Designing a minibinder against a DUF2461 domain-containing protein

A tryptophan, flanked by acidic side chains on its helix, marks the binding site of the target, a DUF2461 domain-containing protein from Oscillospiraceae. The 63-residue binder meets this site with two helices and the long loop between them. Every structure and binding outcome here comes from computation rather than experiment.

Target sequence: MFQSIPQESIDFFWELALNNQRPWFQEHKEEFQQVVQRPFQDLAHETLERMREQWPQRGFQLHISRIYRDARRLYGKGPYQDHLWFSLQRGDHQARGPMFWFEMGKDGTSHGVGCWEATGAQWELFRKRIAADPAGFEELILSLPHQDRLRLWGQEYKRPKGSFGPVIAPWYNRREVSAGWEDFFGQDLFSPQLPQLLTESFGGLMPLYQFYLGAWQSR

Starting binder: MLSEKQQRFLRRLNLFLKEVKSFFNGDDDGSFGRFFRRRVDDDSKDDVLERYFKQLEYLLSRL

Computed backbone of the complex, before any changes:
Amino acid sequence: MFQSIPQESIDFFWELALNNQRPWFQEHKEEFQQVVQRPFQDLAHETLERMREQWPQRGFQLHISRIYRDARRLYGKGPYQDHLWFSLQRGDHQARGPMFWFEMGKDGTSHGVGCWEATGAQWELFRKRIAADPAGFEELILSLPHQDRLRLWGQEYKRPKGSFGPVIAPWYNRREVSAGWEDFFGQDLFSPQLPQLLTESFGGLMPLYQFYLGAWQSR
Amino acid sequence: MLSEKQQRFLRRLNLFLKEVKSFFNGDDDGSFGRFFRRRVDDDSKDDVLERYFKQLEYLLSRL
């Protein structure tokens, strides 16, 4: 059962970044398992359980990332990542469906909702759905929690694609868009309440998650 | 003589300062290298600086 993310998890990521070599990691593998891997796995599984309990018909499935970096993408950084993430996604979705994520590492945390691997055609459907009912989309966006800290990610177009106001334009004017929050080692990360806090945050994003699904399934 | 905690802090600080220097020299955009492929052009300089200040606060809290 999840207890908490210990501060030793973040300390370990810093030490791993300083000693990112296979012999050092093998020597410290038990510490990695105890202070990083197990607490993170417990967090992911308890968050999944809470999500399934609250939204049993959504069919959420869990994926947890590995600590190993892709050997083809080392770029002088060593064989290990300095972060871990997990995602929650509907099990019958292909890689192109929406997902919730949580990520923690040396540099802090983030969590949110987005669609990775979606095609340009799928993002055109997303934009068409916004354009078909701008007032409805604006109402959806304004209902999201913690507006003052909500971040959008995704490459913006050089010139605006449409004539939308300040609430809609940031979403419409991106080739791909995900949304969420960053945190920098606050009390929430180390709290025993973290699975509950994540579930509540993902719940607040559920209308956006459903909007992604509806856009992909539109004809 | 520096304690083990002080030596550890200085090593982490040195890594942090190298990352900041890379950002100021234009070699690194200050983005998190995250699974969701977040891009540098989405972050303002103020957002990146806030991130660095919070990382420094963390390092100091472990001193």
């Amino acid at each position: 059962m999840f207890q908490s993310i210990p501060q030793e998890s973040i300390d370990f990521f810093w030490e791993l970044a300083l000693n990112n070599q296979r012999p050092w990691f093998q020597e410290h593998k038990e510490e990695f398992q105890q202070v990083v891997q197990r607490p993170f796995q417990d967090l992911a599984h308890e968050t999944l359980e809470r999500m399934r309990e609250q939204w049993p018909q959504r069919g959420f499935q869990l994926h947890i990332s590995r600590i190993y970096r892709d050997a083809r993408r080392l770029y002088g950084k060593g064989p290990y990542q300095d972060h871990l993430w997990f995602s929650l996604q509907r099990g019958d979705h292909q890689a192109r469906g929406p997902m919730f994520w949580f990520e923690m590492g040396k540099d802090g945390t983030s969590h949110g909702v987005g669609c990775w691997e979606a095609t340009g055609a799928q993002w055109e459907l997303f934009r068409k759905r916004i354009a078909a009912d701008p007032a409805g989309f604006e109402e959806l966006i304004l209902s999201l929690p913690h507006q003052d800290r909500l971040r959008l990610w995704g490459q913006e177009y050089k010139r605006p694609k449409g004539s939308f106001g300040p609430v809609i334009a940031p979403w419409y004017n991106r080739r791909e868009v995900s949304a969420g929050w960053e945190d920098f080692f606050g009390q929430d990360l180390f709290s025993p309440q973290l699975p509950q806090l994540l579930t509540e945050s993902f719940g607040g994003l559920m209308p956006l998650y459903q909007f992604y699904l509806g856009a992909w399934q539109s004809r | 003589m520096l304690s083990e905690k002080q030596q550890r802090f200085l090593r982490r600080l040195n890594l942090f300062l190298k990352e900041v220097k890379s950002f100021f020299n234009g070699d690194d955009d200050g983005s998190f290298g995250r699974f969701f492929r977040r891009r540098v052009d989405d972050d303002s300089k103020d957002d990146v600086l806030e991130r660095y200040f919070k990382q420094l606060e963390y390092l100091l809290s472990r001193l």

Each trial mutates the template, the best binder so far. Mutated positions always belong to the binder.

1. R51Q replaces an arginine in the second helix that forms a salt bridge with target E182, rests against F184 and lies near the like-charged R151. The prediction: probably a far worse binder. No reliable pose emerges, so the importance of the salt bridge can only be inferred. The template is unchanged.

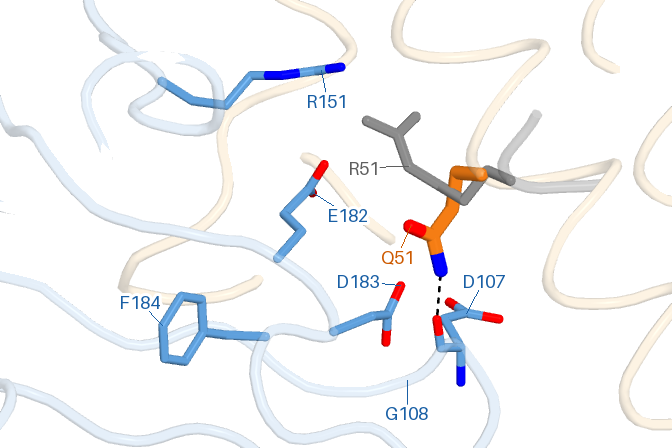
R51Q is shown near target R151, E182 and F184, with the old side chain gray, the new one orange and target residues blue. Dashes in these pictures mark polar contacts in a single prediction; the text follows the consensus of the predictions, so the two can differ.

2. L15F/R51S/Y58F alters both helices. L15 touches target W14, A17 and L18, R51 pairs with target E182, and Y58 contacts target I10, W14 and F185 while hydrogen bonding to D11. Introduced into the binder, these mutations lower the predicted affinity and are dropped. The pose shifts: F15 adds target K106, S51 only grazes the target, and F58 trades D11, W14 and F185 for D107, G108 and D183. Lost polar bonds may contribute, but no mutation is isolated.

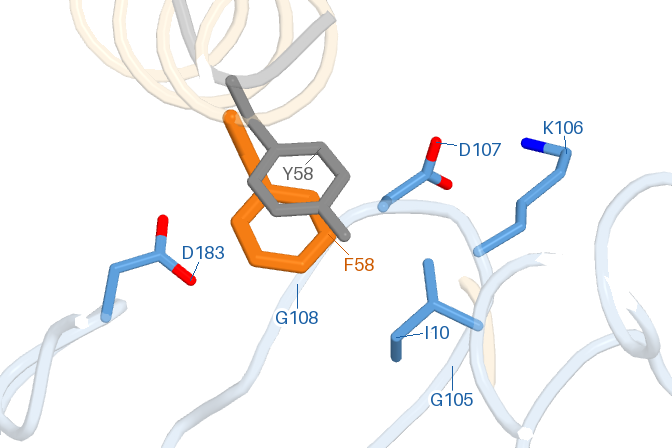
Y58F is shown near target I10, D107, G108 and D183, with the old binder laid onto the new pose.

3. L15I changes only the first-helix leucine lying against target W14, A17 and L18. After L15I, the binder is expected to hold the target more loosely than the template does, so leucine stays. The variant cannot be placed with confidence. Isoleucine branches closer to the backbone, which may suit this helical position less well.

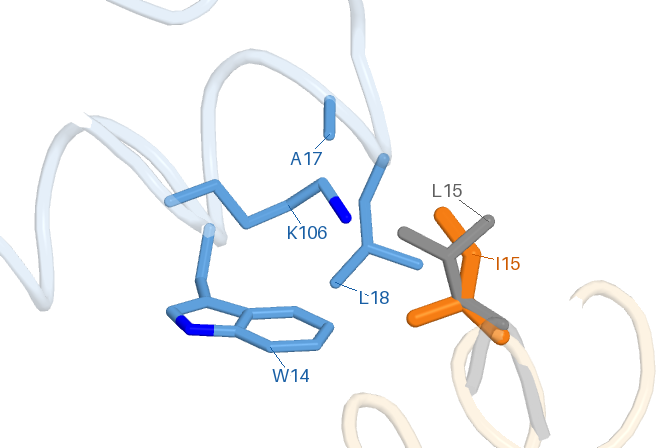
L15I is shown beside target W14, A17, L18 and K106.

4. Y58W enlarges the second-helix ring that touches target I10, W14 and F185 and hydrogen bonds to D11. The prediction: probably a better binder. W58 keeps those nonpolar neighbors, lies against D11 and hydrogen bonds to target Q7, while binder R12 gains a hydrogen bond to the D11 backbone. The indole plausibly covers more of this patch while still offering a polar group. Y58W enters the template.

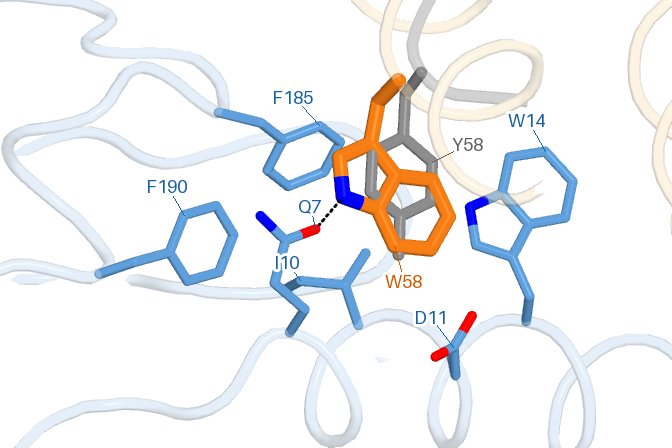
Y58W is shown among target Q7, I10, D11, W14 and F185.

5. L15V/F32M/F36M shortens L15, which touches target W14 and L18, and replaces two loop rings. F32 lies along target D107, G108, T109 and E182, and F36 meets target M99, W101 and W116. Together, the mutations severely compromise the computed affinity and are discarded. Without a dependable pose, contacts cannot explain the loss or assign it to one position.

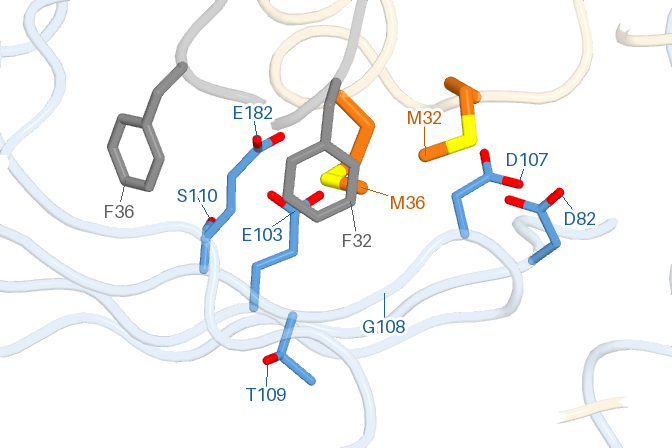
F32M and F36M are shown near target E103, D107, T109 and E182, with the variant laid onto the earlier pose.

6. F35M/W58V/R62Q replaces the loop ring touching target W85 and W116, the tryptophan over target I10 and W14, and a second-helix arginine paired with target E8 and D11. Afterward, the modelled binder holds on far more loosely than the template, which stands. M35 still meets W85 and its backbone bonds to target E103, but V58 and Q62 make no lasting contact. The damage therefore probably arises at the end of the second helix.

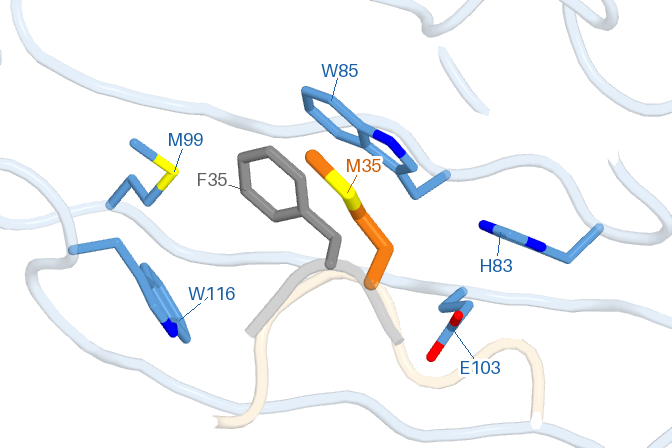
F35M is shown near target W85, E103 and W116.

7. R12A truncates a first-helix arginine that lies against target W14, forms salt bridges with D11 and E15, and bonds to the D11 backbone. The prediction: probably a much worse binder. Alanine still touches W14 but loses the polar interactions, suggesting that this acidic patch favors a long, positive side chain. R12 is retained.

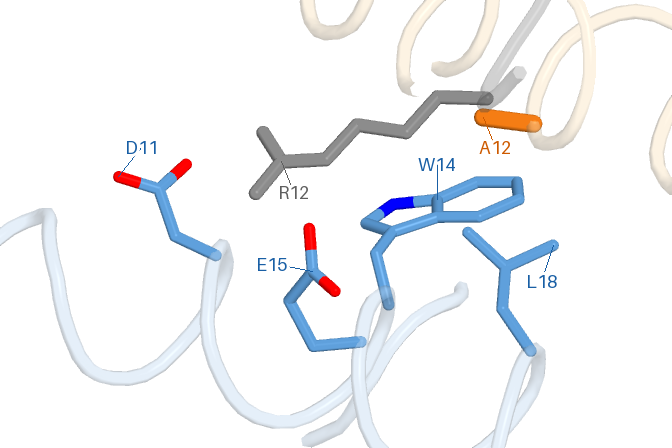
R12A is shown beside target D11, W14 and E15.

8. R34N exchanges a loop arginine touching target H83 for a shorter, neutral residue. Introduced into the binder, it leaves the predicted affinity about the same and is not adopted. N34 meets target E103, and the backbone of binder F35 gains a hydrogen bond there, perhaps offsetting the lost contact.

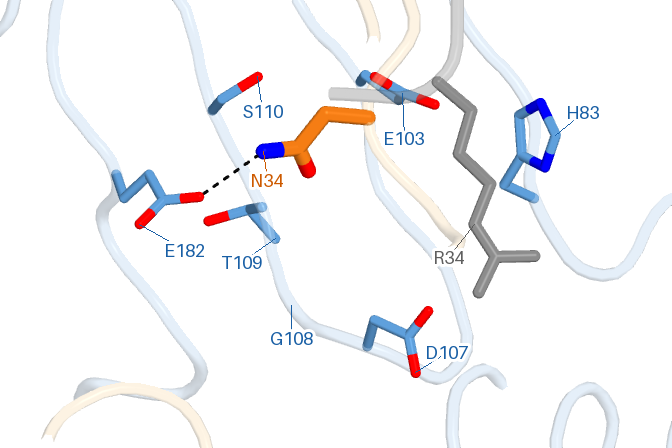
R34N is shown near target H83 and E103.

9. R12Y/R34K/W58F changes the arginine bridging target D11 and E15, the arginine beside target H83, and the tryptophan bonded to target Q7. After these mutations, the binder is predicted to grip more loosely, and the template is kept. Y12 hydrogen bonds to E15 and the D11 backbone but cannot form salt bridges, K34 approaches the positive target K77, and F58 retains only target I10 and F185. Any of these could contribute.

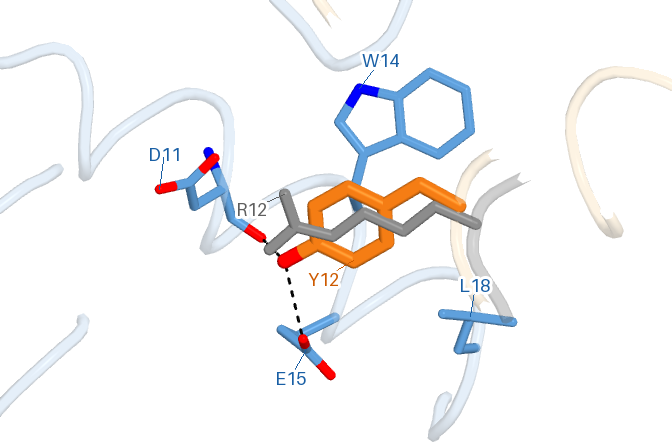
R12Y is shown beside target D11, W14, E15 and L18.

10. L15I/E19R/D43L alters the leucine against target W14 and L18 and removes two acids: first-helix E19, paired with target K106 near D107, and loop D43, paired with target R151. The prediction: probably a far worse binder, so none is kept. I15 holds its neighbors, R19 pairs with D107 but faces the positive K106, and L43 touches R151 without a salt bridge. Since L15I alone costs less, the charge changes probably add to the harm.

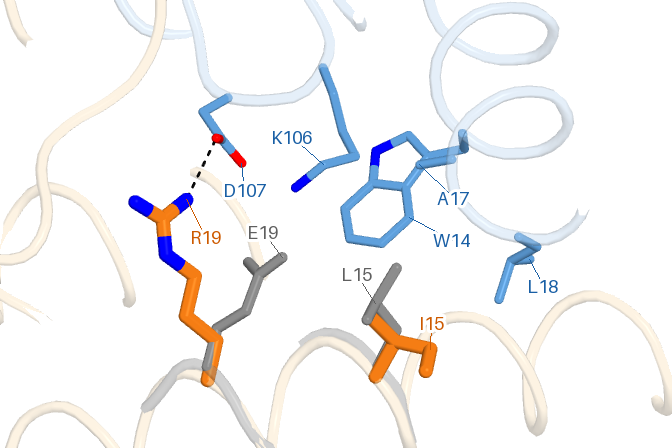
L15I and E19R are shown near target W14, L18, K106 and D107.

11. F35E/R37K/Q55S affects the loop and second helix. F35 touches target W85 and W116, R37 contacts target W153 and pairs with E182, and Q55 bonds to the backbone of target D107. In combination, the mutations sharply reduce the expected affinity and are rejected. E35 keeps only W85, K37 has no stable partner, and S55 just brushes D107. A carboxylate plausibly suits the aromatic surface poorly, although the other changes may share the blame.

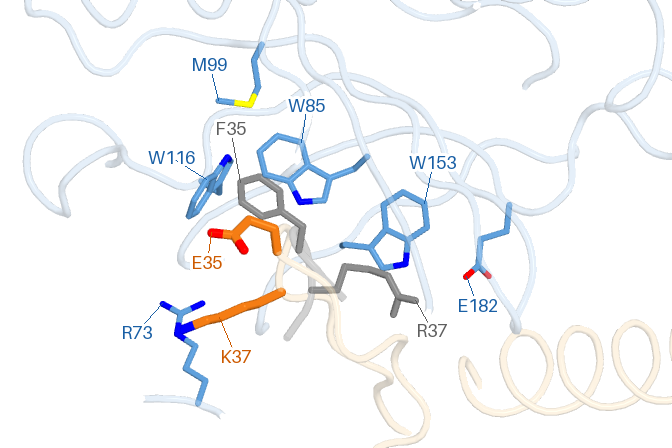
F35E and R37K are shown near target W85, W116, W153 and E182.

12. F36L/D41N/D43F lies wholly in the loop. F36 touches target M99, W101 and W116, D41 has no regular partner, and D43 pairs with target R151. The variant is computed to hold on about as tightly as the template, which remains. L36 moves to target S110, W153 and E182, N41 stays free, and F43 leans on R151. Apparently, neither the ring at 36 nor these acids are indispensable.

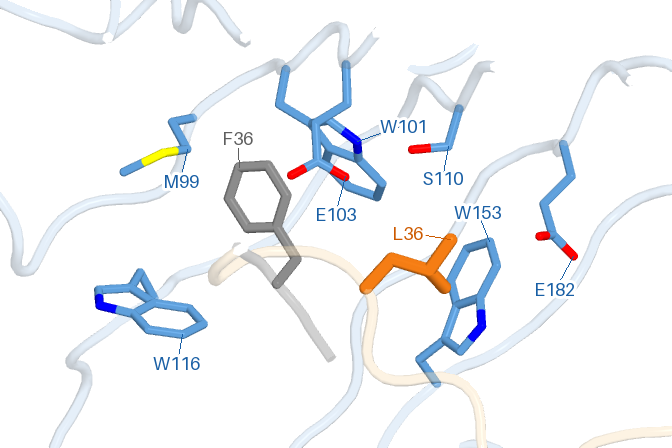
F36L is shown among target M99, W101, W116, W153 and E182.

13. R37Y replaces the loop arginine that contacts target W153 and pairs with E182. The prediction: probably a neutral change, and it is not carried forward. Y37 finds no consistent contact, which suggests that R37 contributes little and that the loss in trial 11 comes mainly from F35E or Q55S.

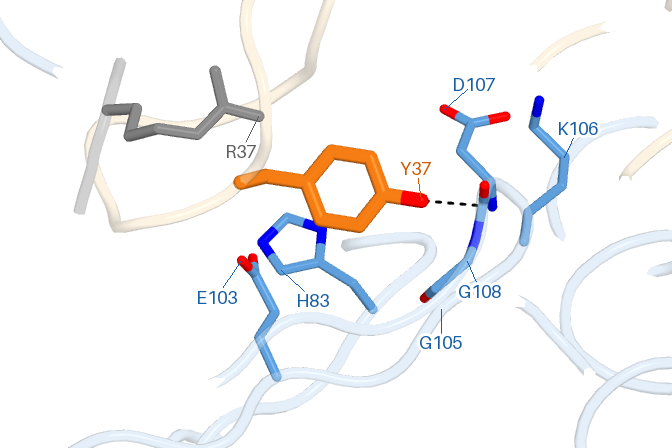
R37Y is shown near target H83, E103 and D107, with the old binder laid onto the new pose.

14. R51K/W58M/R62K changes the second helix, where R51 pairs with target E182, W58 covers target I10 and W14, and R62 pairs with target E8 and D11. Introduced together, the mutations greatly weaken the predicted affinity and are dropped. No trustworthy pose shows why, but preserving charge is evidently insufficient when the ring and both arginines go.

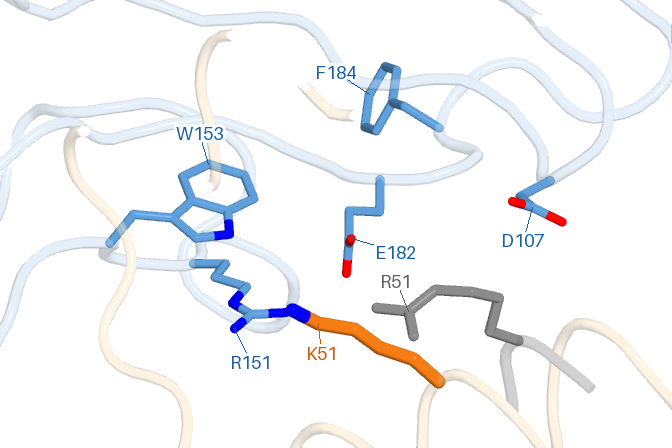
R51K is shown near target R151, E182 and F184.

15. R8K/F36A/K54Q changes first-helix R8, touching target E15, loop F36, against target M99, W101 and W116, and second-helix K54, against target F184. After these mutations, the binder is predicted to hold on more tightly, and it becomes the template. K8 keeps E15, A36 meets target W153 and E182, and Q54 skims target D183. In the shifted pose, binder F35 occupies the surface F36 has left and bonds through its backbone to target E103. The small alanine may let the loop settle better, but no variant separates the three mutations.

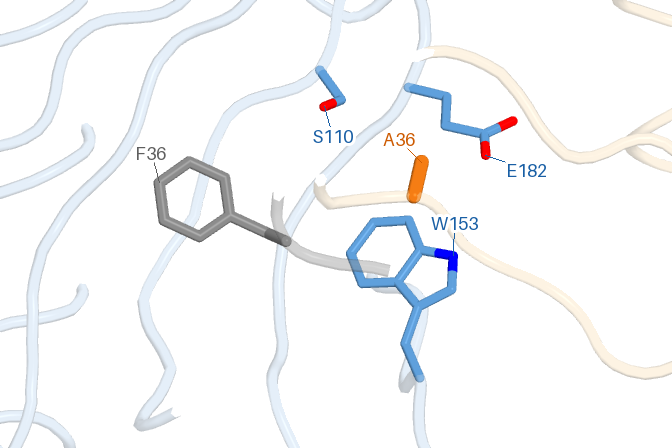
F36A is shown near target S110, W153 and E182, with the old binder laid onto the new pose.

16. R12A/R38F/R39K replaces R12, paired with target D11 and E15, and two loop arginines: R38, paired with target E182 near R151, and R39, touching target Q155. The prediction: probably a far worse binder, leaving the template unchanged. A12 keeps only target W14, F38 rests on target W153, and K39 scarcely reaches Q155. R12A is very costly alone in trial 7, so it may account for much of this loss.

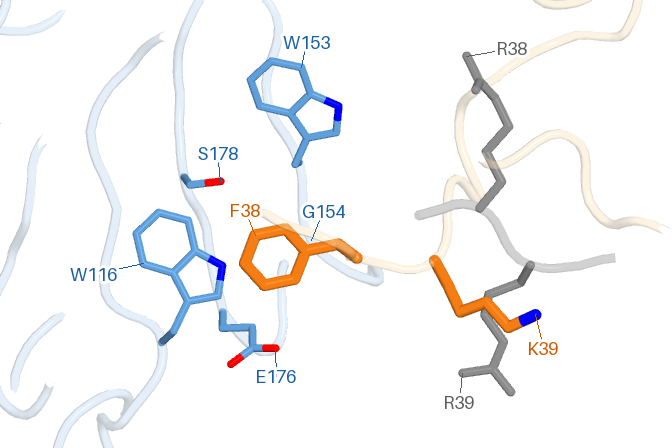
R38F and R39K are shown near target W116, W153 and G154, with the old binder laid onto the new pose.

The best design overall comes from trial 15 and carries R8K/F36A/K54Q/Y58W. It is predicted to bind far better than the starting binder, with a confidently modelled interface.

Final binder: MLSEKQQKFLRRLNLFLKEVKSFFNGDDDGSFGRFARRRVDDDSKDDVLERYFQQLEWLLSRL

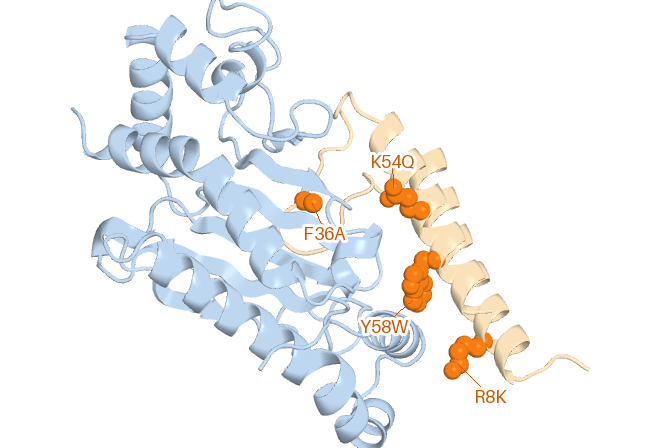
The final complex is shown with the target pale blue, the binder pale orange and the side chains that differ from the start as orange spheres.

The predictions favor a binder that surrounds target W14 with nonpolar surface and answers the nearby acids with positive charge. The clearest preferences are tryptophan at binder position 58, arginine at 12 and leucine at 15. Arginine at 51 is also favored in the starting design, although it is not among the final contacts. With less certainty, contacts and combined mutations support glutamate at 19 for target K106, phenylalanine at 32 and 35, glutamine at 55 for target D107, and arginine at 62 for target D11.

The loop tolerates some change at 34, 37, 41 and 43, and position 36 can be small. The predictions disfavor shrinking the ring at 58, removing the charge at 12 and placing a beta-branched residue at 15. More tentatively, they also argue against reversing the charge at 19 or putting an acid at 35, against the target's tryptophans.